# Minibinder design against ribosomal protein uS5

An arginine, able to offer a partner both a positive charge and a long aliphatic stem, marked this site on small ribosomal subunit protein uS5 from Candidatus Berkelbacteria. It lay on a strand beside hydrophobic residues and a neighbouring helix. All structures and binding effects described here came from evaluating computer-built complexes, and none was measured.

Target sequence: MKEVSRRQEKEYEERVIEINRVSRTVKGGRRIRFRALVVVGDRKGKVGLGVGKSTEVANSIAKATSQAKKRMVKIPISKEGSVLHDVKATYGATTVMMKPAKEGASVIAGGTVRAVVEALGLKNVVAKSIGSTNKINNAKAAILALGKTVAAANRAE

Starting 87-residue binder: MVYIIEVEDKNGKIREIHVKDPDESKKPSPPPNRWVPFKTEDGGYVPIPENLNDPEMLEAILEIVKALRKHYGPDLKVLKVYRKKEQ

Structure prediction before any mutation:
Amino acid sequence: MKEVSRRQEKEYEERVIEINRVSRTVKGGRRIRFRALVVVGDRKGKVGLGVGKSTEVANSIAKATSQAKKRMVKIPISKEGSVLHDVKATYGATTVMMKPAKEGASVIAGGTVRAVVEALGLKNVVAKSIGSTNKINNAKAAILALGKTVAAANRAE
Amino acid sequence: MVYIIEVEDKNGKIREIHVKDPDESKKPSPPPNRWVPFKTEDGGYVPIPENLNDPEMLEAILEIVKALRKHYGPDLKVLKVYRKKEQ
């Protein structure tokens, strides 16, 4: 009689950001695969990012969503709805910078970084990305930058 | 260039999904203002730009919409499909 608690469901926002179609020439023909980028967040300080690849789009989305839910992190949000301090992080050829913004400033960010911070629940932040426009790298750099605001983060990988 | 699939979920929330063609087909003209409804196997419609002359991209967009309806629910409305310059 202990089975019921497994069915607890939190409301997460699950956003499909990008689906890339990948085509490779191999012996015997051409292979087509899809790569999905999904952001999951509760708009209350938790956000996760997932990347999934499959020959079927639906499976790539499902894999990315599952990965995002397994890898959620908790990020502190200021009472102005912003990051606690300036942060900067690089992933691959992409650097993301974020700084706190006053109440009412809104989210000023490029599309991918915007999706990440909105899913997290930030309301006021200035962010930009420099370098590659690769959306996966942009999202990963954004997560890394946000992680630098976690003073008590003791979760070693 | 990317294609944008703009959708509305059952709660009225608007979302954009970006679709990049890995082949980097480079020479499309600017899109016209006309769309053709394509009926999908699940009974829904997808407004496809009239100037979309790439059958592999068309097939990909239709497959993506099918997957989006599986993910977000069958009531997902596809509002627009259009091309956009990357920033």

The binder paired its second strand with the target backbone at I17 and I19, and laid its first helix against target V16, I19, V57, A58 and I61. Each trial made swaps in the parent sequence, meaning the best binder up to that point.

Trial 1. A67M lengthened a helix residue that rested against target V57 and A58. The swap was predicted to impair binding. No reliable docking emerged, perhaps because methionine needed more room than the two helices left between them.

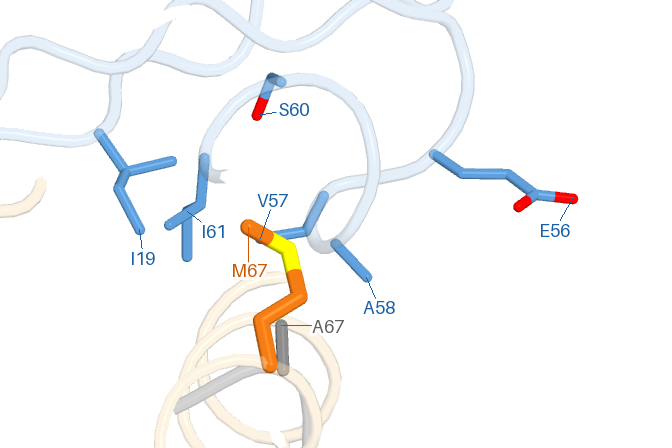
A67M overlaid on the parent's pose near target V57, A58 and I61, with the old side chain gray, the new one orange and target residues blue. Each close-up shows one of several predicted models, with close polar atoms joined by dashes; the discussion ignores those that don't recur across predictions.

Trial 2. R15D+I64F changed a strand arginine, salt-bridged to target E13 but close to target R15, and a helix isoleucine touching target I19 and V57. Predicted binding was impaired, and the placement became uncertain. Aspartate may have repelled target E13, or phenylalanine may have crowded the interface.

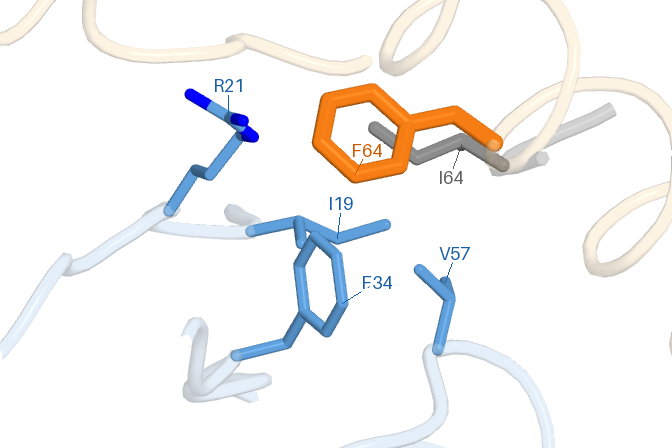
I64F with target I19, R21, F34 and V57.

Trial 3. R15Q+A67E neutralized the same arginine and put an acid in place of the alanine against target V57 and A58. The pair was predicted to impair binding greatly, leaving no dependable pose. A larger, charged side chain on that nonpolar patch was a plausible cause, though it was not tested alone.

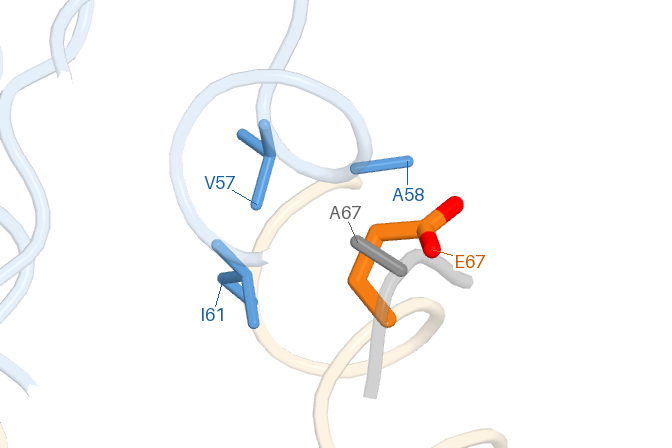
A67E with target V57, A58 and I61.

Trial 4. Y72I+Q87E replaced a helix tyrosine, which lay on target V16 and hydrogen-bonded to the backbone of target E14 and V16, and a terminal glutamine grazing target T133. The models predicted impaired binding and could not settle on a complex. Isoleucine lacked the tyrosine's hydroxyl, but the added acid may also have mattered.

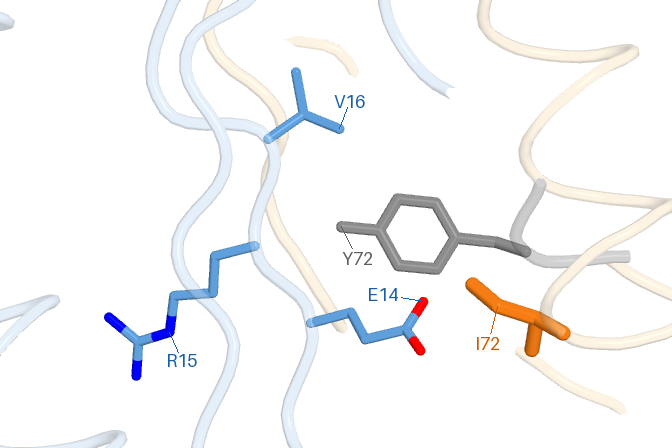
Y72I with target E14, R15 and V16.

Trial 5. I17L+Y72K altered a strand residue resting on target I19, together with the same tyrosine. This combination was predicted to impair binding, and its docking was unresolved. Lysine may have suited the greasy target V16 poorly, or leucine may have fitted the strand less well.

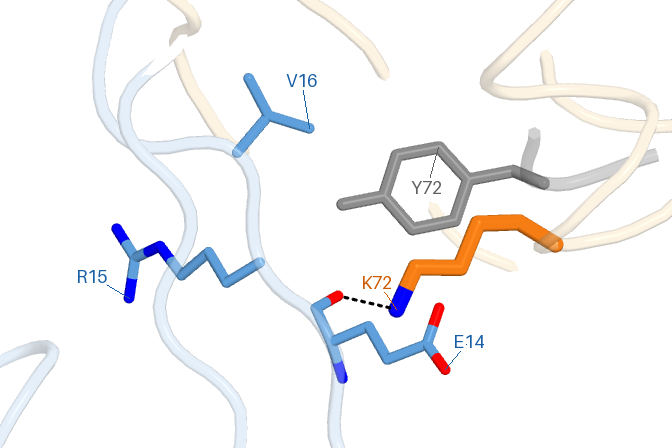
Y72K with target E14, R15 and V16.

Trial 6. E56F+Y72M removed a helix glutamate's salt bridge to target R21 and again replaced the tyrosine at target E14 and V16. Predicted binding stayed about level. Binder F56 made a backbone hydrogen bond with target R21, M72 found no lasting contact, and binder K13 lost its bridge to target E13. The tyrosine was therefore replaceable here, although a gain at one position could have masked a loss at the other.

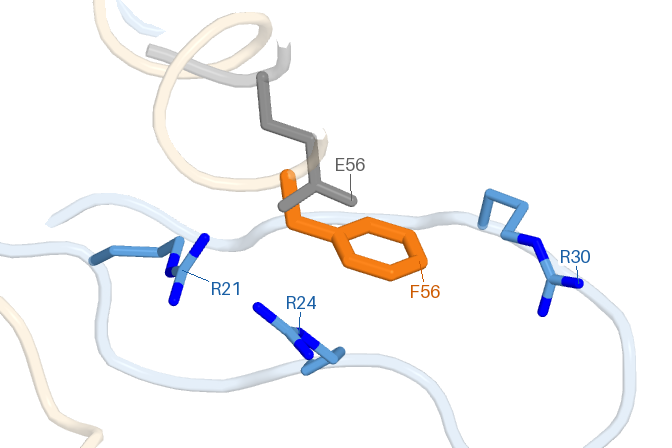
E56F with target R21, R24 and R30.

Trial 7. D23Q+I64N changed a loop residue with no lasting target contact and the isoleucine against target I19 and V57. Impaired binding was predicted, with no trustworthy pose. Asparagine may have been too polar for those hydrophobic neighbours.

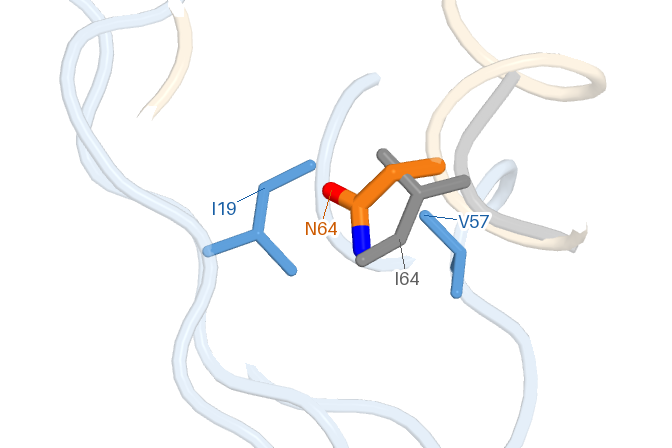
I64N overlaid on the parent's pose near target I19 and V57.

Trial 8. I64T shortened that same isoleucine beside target I19 and V57. It was predicted to improve binding and entered the parent sequence. Threonine kept the contact with I19 but gave up V57. Binder K20 gained a backbone pairing with target I19 and a contact with target E18, while binder H71 hydrogen-bonded to target E14. A smaller branched side chain, still carrying a methyl group, probably let the chains settle more closely.

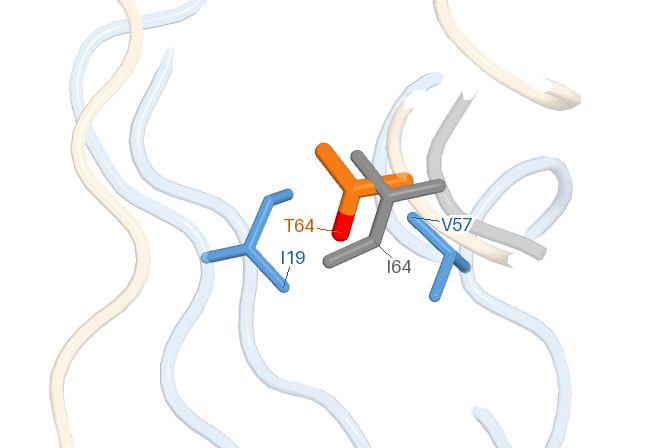
I64T with target I19 and V57.

Trial 9. R15K+E63H changed two peripheral residues: the arginine now only brushed target E13, E14 and R15, and the helix glutamate grazed target V57. Binding was predicted to be essentially unchanged. Binder K15 made no lasting contact, H63 still grazed target V57, and K20 slipped off target E18. Neither replaced side chain seemed to contribute much.

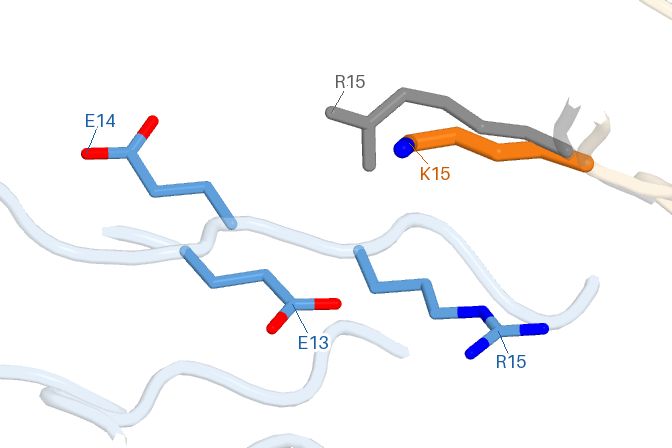
R15K with target E13, E14 and R15.

Trial 10. R15K+K20D combined the same peripheral swap with charge reversal at a strand lysine that touched target E18 and N20 and paired with the backbone of target I19. The prediction was severely impaired binding, without a credible docking. Since R15K had been tolerated in trial 9, suspicion fell on the aspartate, which might have repelled target E18 or destabilized the strand.

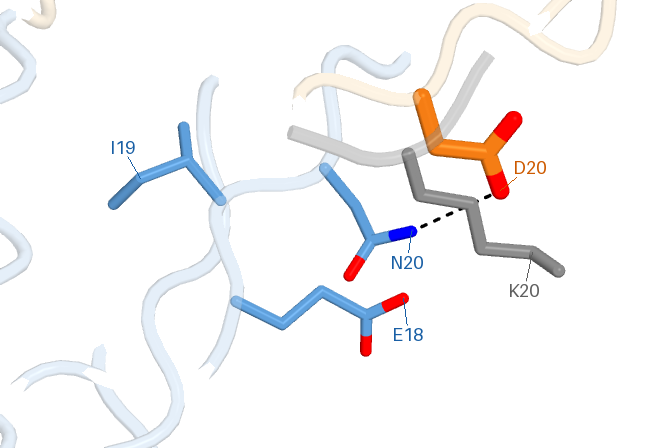
K20D with target E18, I19 and N20.

Trial 11. V19Q+E86T replaced a strand valine in slight contact with target I19 and a tail glutamate salt-bridged to target K135. These swaps were predicted to impair binding and left the pose in doubt. Losing either the charge pair or a strand-favoring valine could have been responsible.

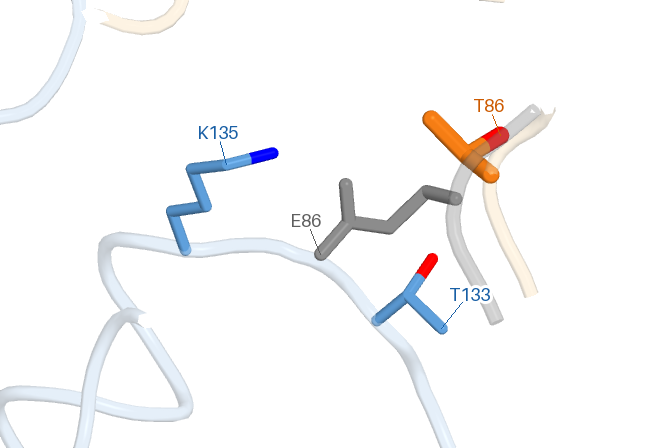
E86T overlaid on the parent's pose near target T133 and K135.

Trial 12. D23L+A60L put leucines at a loop position without steady target contact and at a helix alanine touching target R21. Together they were predicted to improve binding greatly, and both joined the parent sequence. Binder L60 reached target F34 as well as R21, while L23 stayed clear of the target. Binder D21 now leaned on target R21 and E56 gained a backbone hydrogen bond with it, although binder K20 left target E18 and N20. Filling the space between the arginine stem and the aromatic ring was the likeliest explanation, but neither swap was isolated.

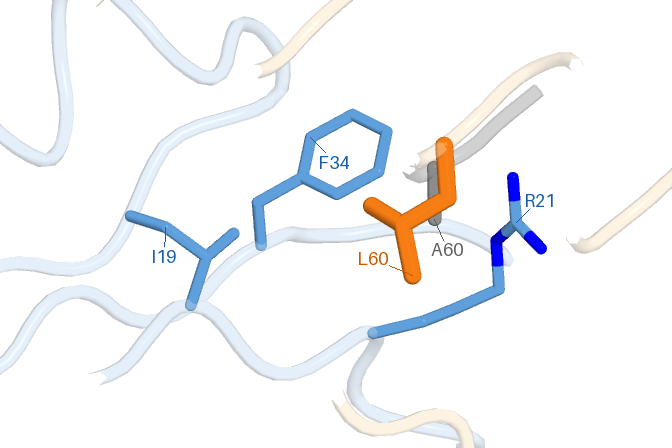
A60L with target I19, R21 and F34.

Trial 13. K20Q+D21N neutralized the lysine whose backbone paired with target I19 and R21, and the loop aspartate salt-bridged to target R21. Predicted binding was impaired. Binder Q20 preserved the pairing, but N21 hardly reached the arginine, and binder E56 lost its backbone hydrogen bond there. The missing charge pair probably loosened this end of the interface.

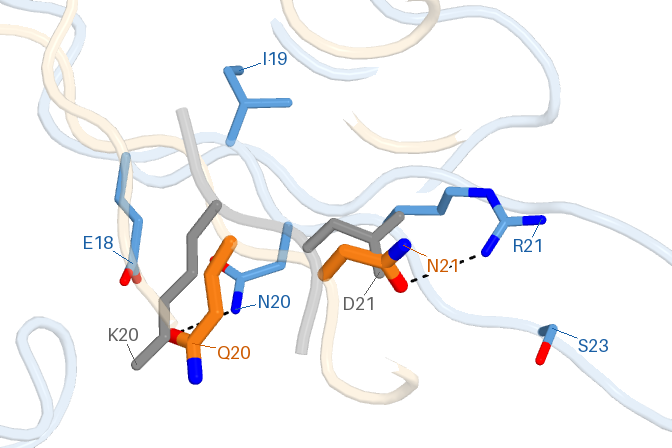
K20Q+D21N with target E18, I19, N20 and R21.

Trial 14. L60I+K85R changed the leucine against target R21 and F34 and a tail lysine with no lasting contact. A large impairment of binding was predicted. Binder I60 touched the same residues and R85 remained free, but the binder lost the K13 bridge to target E13 and the E56 backbone bond to target R21. Isoleucine's branching may have shifted the helix, though the contacts did not fully explain so large an effect.

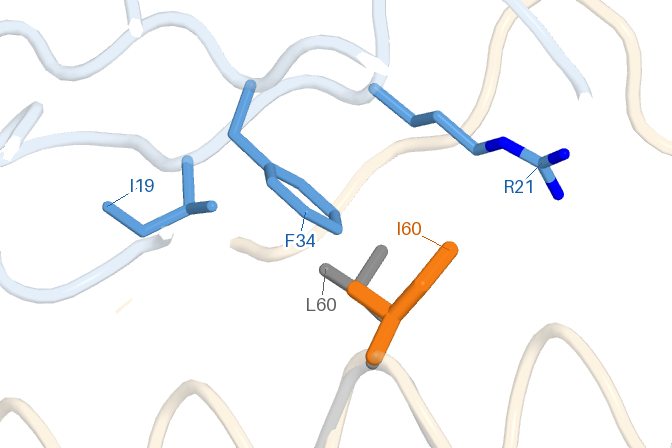
L60I with target I19, R21 and F34.

Trial 15. P22E+H71V replaced a loop proline grazing target R21 and a helix histidine that hydrogen-bonded to target E14 and touched target I61 and T65. The pair was predicted to impair binding sharply. Binder E22 bonded to target N20, R21 and R35, and L23 gained contacts too, yet V71 scarcely reached the target. The same K13 and E56 bonds disappeared as in trial 14. The new loop contacts apparently could not offset losing the histidine's fit or the proline's rigidity.

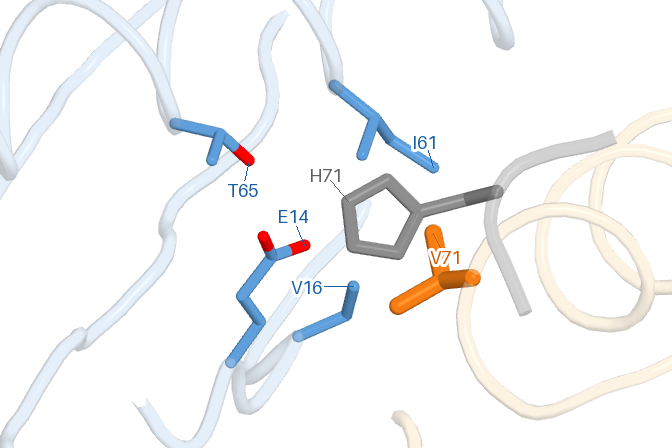
H71V with target E14, V16, I61 and T65.

Trial 16. H18Q+E56D changed a strand histidine, backbone-paired with target I17 and I19 and touching target E18 and K135, and the glutamate holding target R21 by a salt bridge and a backbone bond. Binding was predicted to improve, so both swaps entered the parent sequence. Binder Q18 kept the histidine's contacts and added a hydrogen bond to target E18, while D56 retained only the backbone bond. The flexible amide may have supplied the gain, and the salt bridge at 56 again looked dispensable.

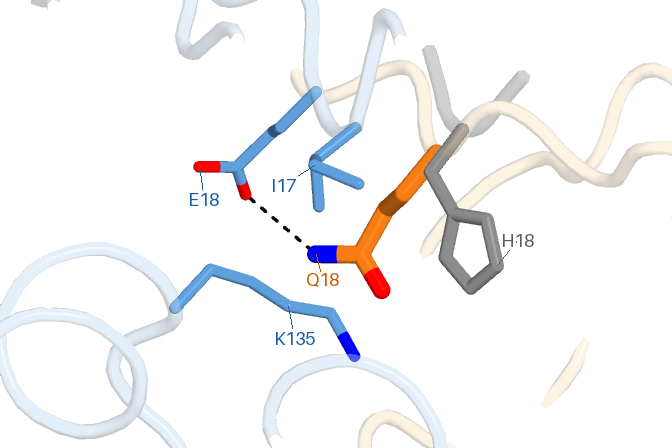
H18Q with target I17, E18 and K135.

Trial 17. P37L+E63A replaced a third-strand proline without steady target contact and the glutamate grazing target V57. They were predicted to impair binding heavily. Contacts at both positions stayed the same, while binder K84 approached the like-charged target K135 and E86 left target E18. These shifts explained little, and an effect on the binder's own fold was possible.

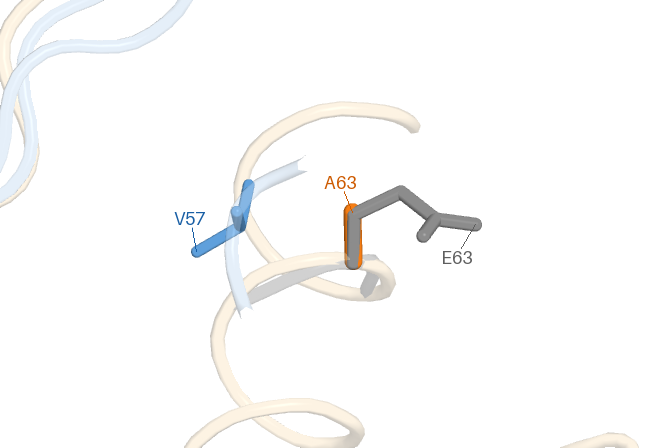
E63A with target V57.

Trial 18. E8K+R15L changed a first-strand glutamate with no lasting target contact and the binder arginine lying near the like-charged target R15. The models predicted no appreciable change in binding. Binder L15 rested against target R15 and K8 stayed free, suggesting that relieving this peripheral repulsion offered little.

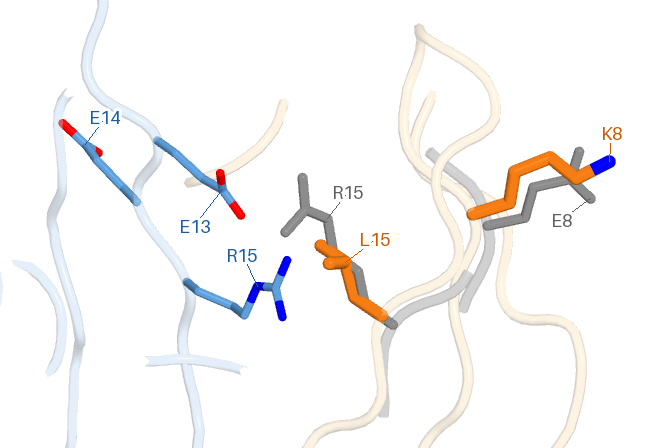
E8K+R15L with target E13, E14 and R15.

The best design was the parent sequence from trial 16, carrying H18Q+D23L+E56D+A60L+I64T. It had a confidently modelled interface and was predicted to bind far better than the starting binder.

Final sequence: MVYIIEVEDKNGKIREIQVKDPLESKKPSPPPNRWVPFKTEDGGYVPIPENLNDPDMLELILETVKALRKHYGPDLKVLKVYRKKEQ

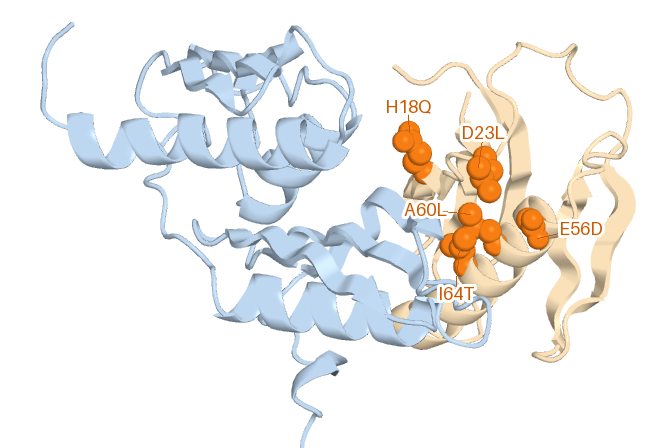
The final complex, with the target pale blue, the binder pale orange and side chains differing from the start shown as orange spheres.

The predictions favored a binder strand paired with target I17, I19 and R21, with glutamine at binder 18 bonding to target E18. Around target R21, they favored an acid at binder 21, a backbone hydrogen bond from 56, and leucine at 60 reaching target F34. Along the binder helix, the preferred residues were a small threonine at 64 against target I19, alanine at 67 against target V57 and A58, and histidine at 71 beside target E14 and I61. Binder L68 and Y72 covered target V16, although the tyrosine was replaceable in one pairing.

The predictions argued against bulk at binder 67 and, on evidence from paired swaps, against charge at 67, phenylalanine or asparagine at 64, an acid at 20, isoleucine at 60 and valine at 71. They also counselled caution with binder prolines 22 and 37, even where these made little or no contact with the target.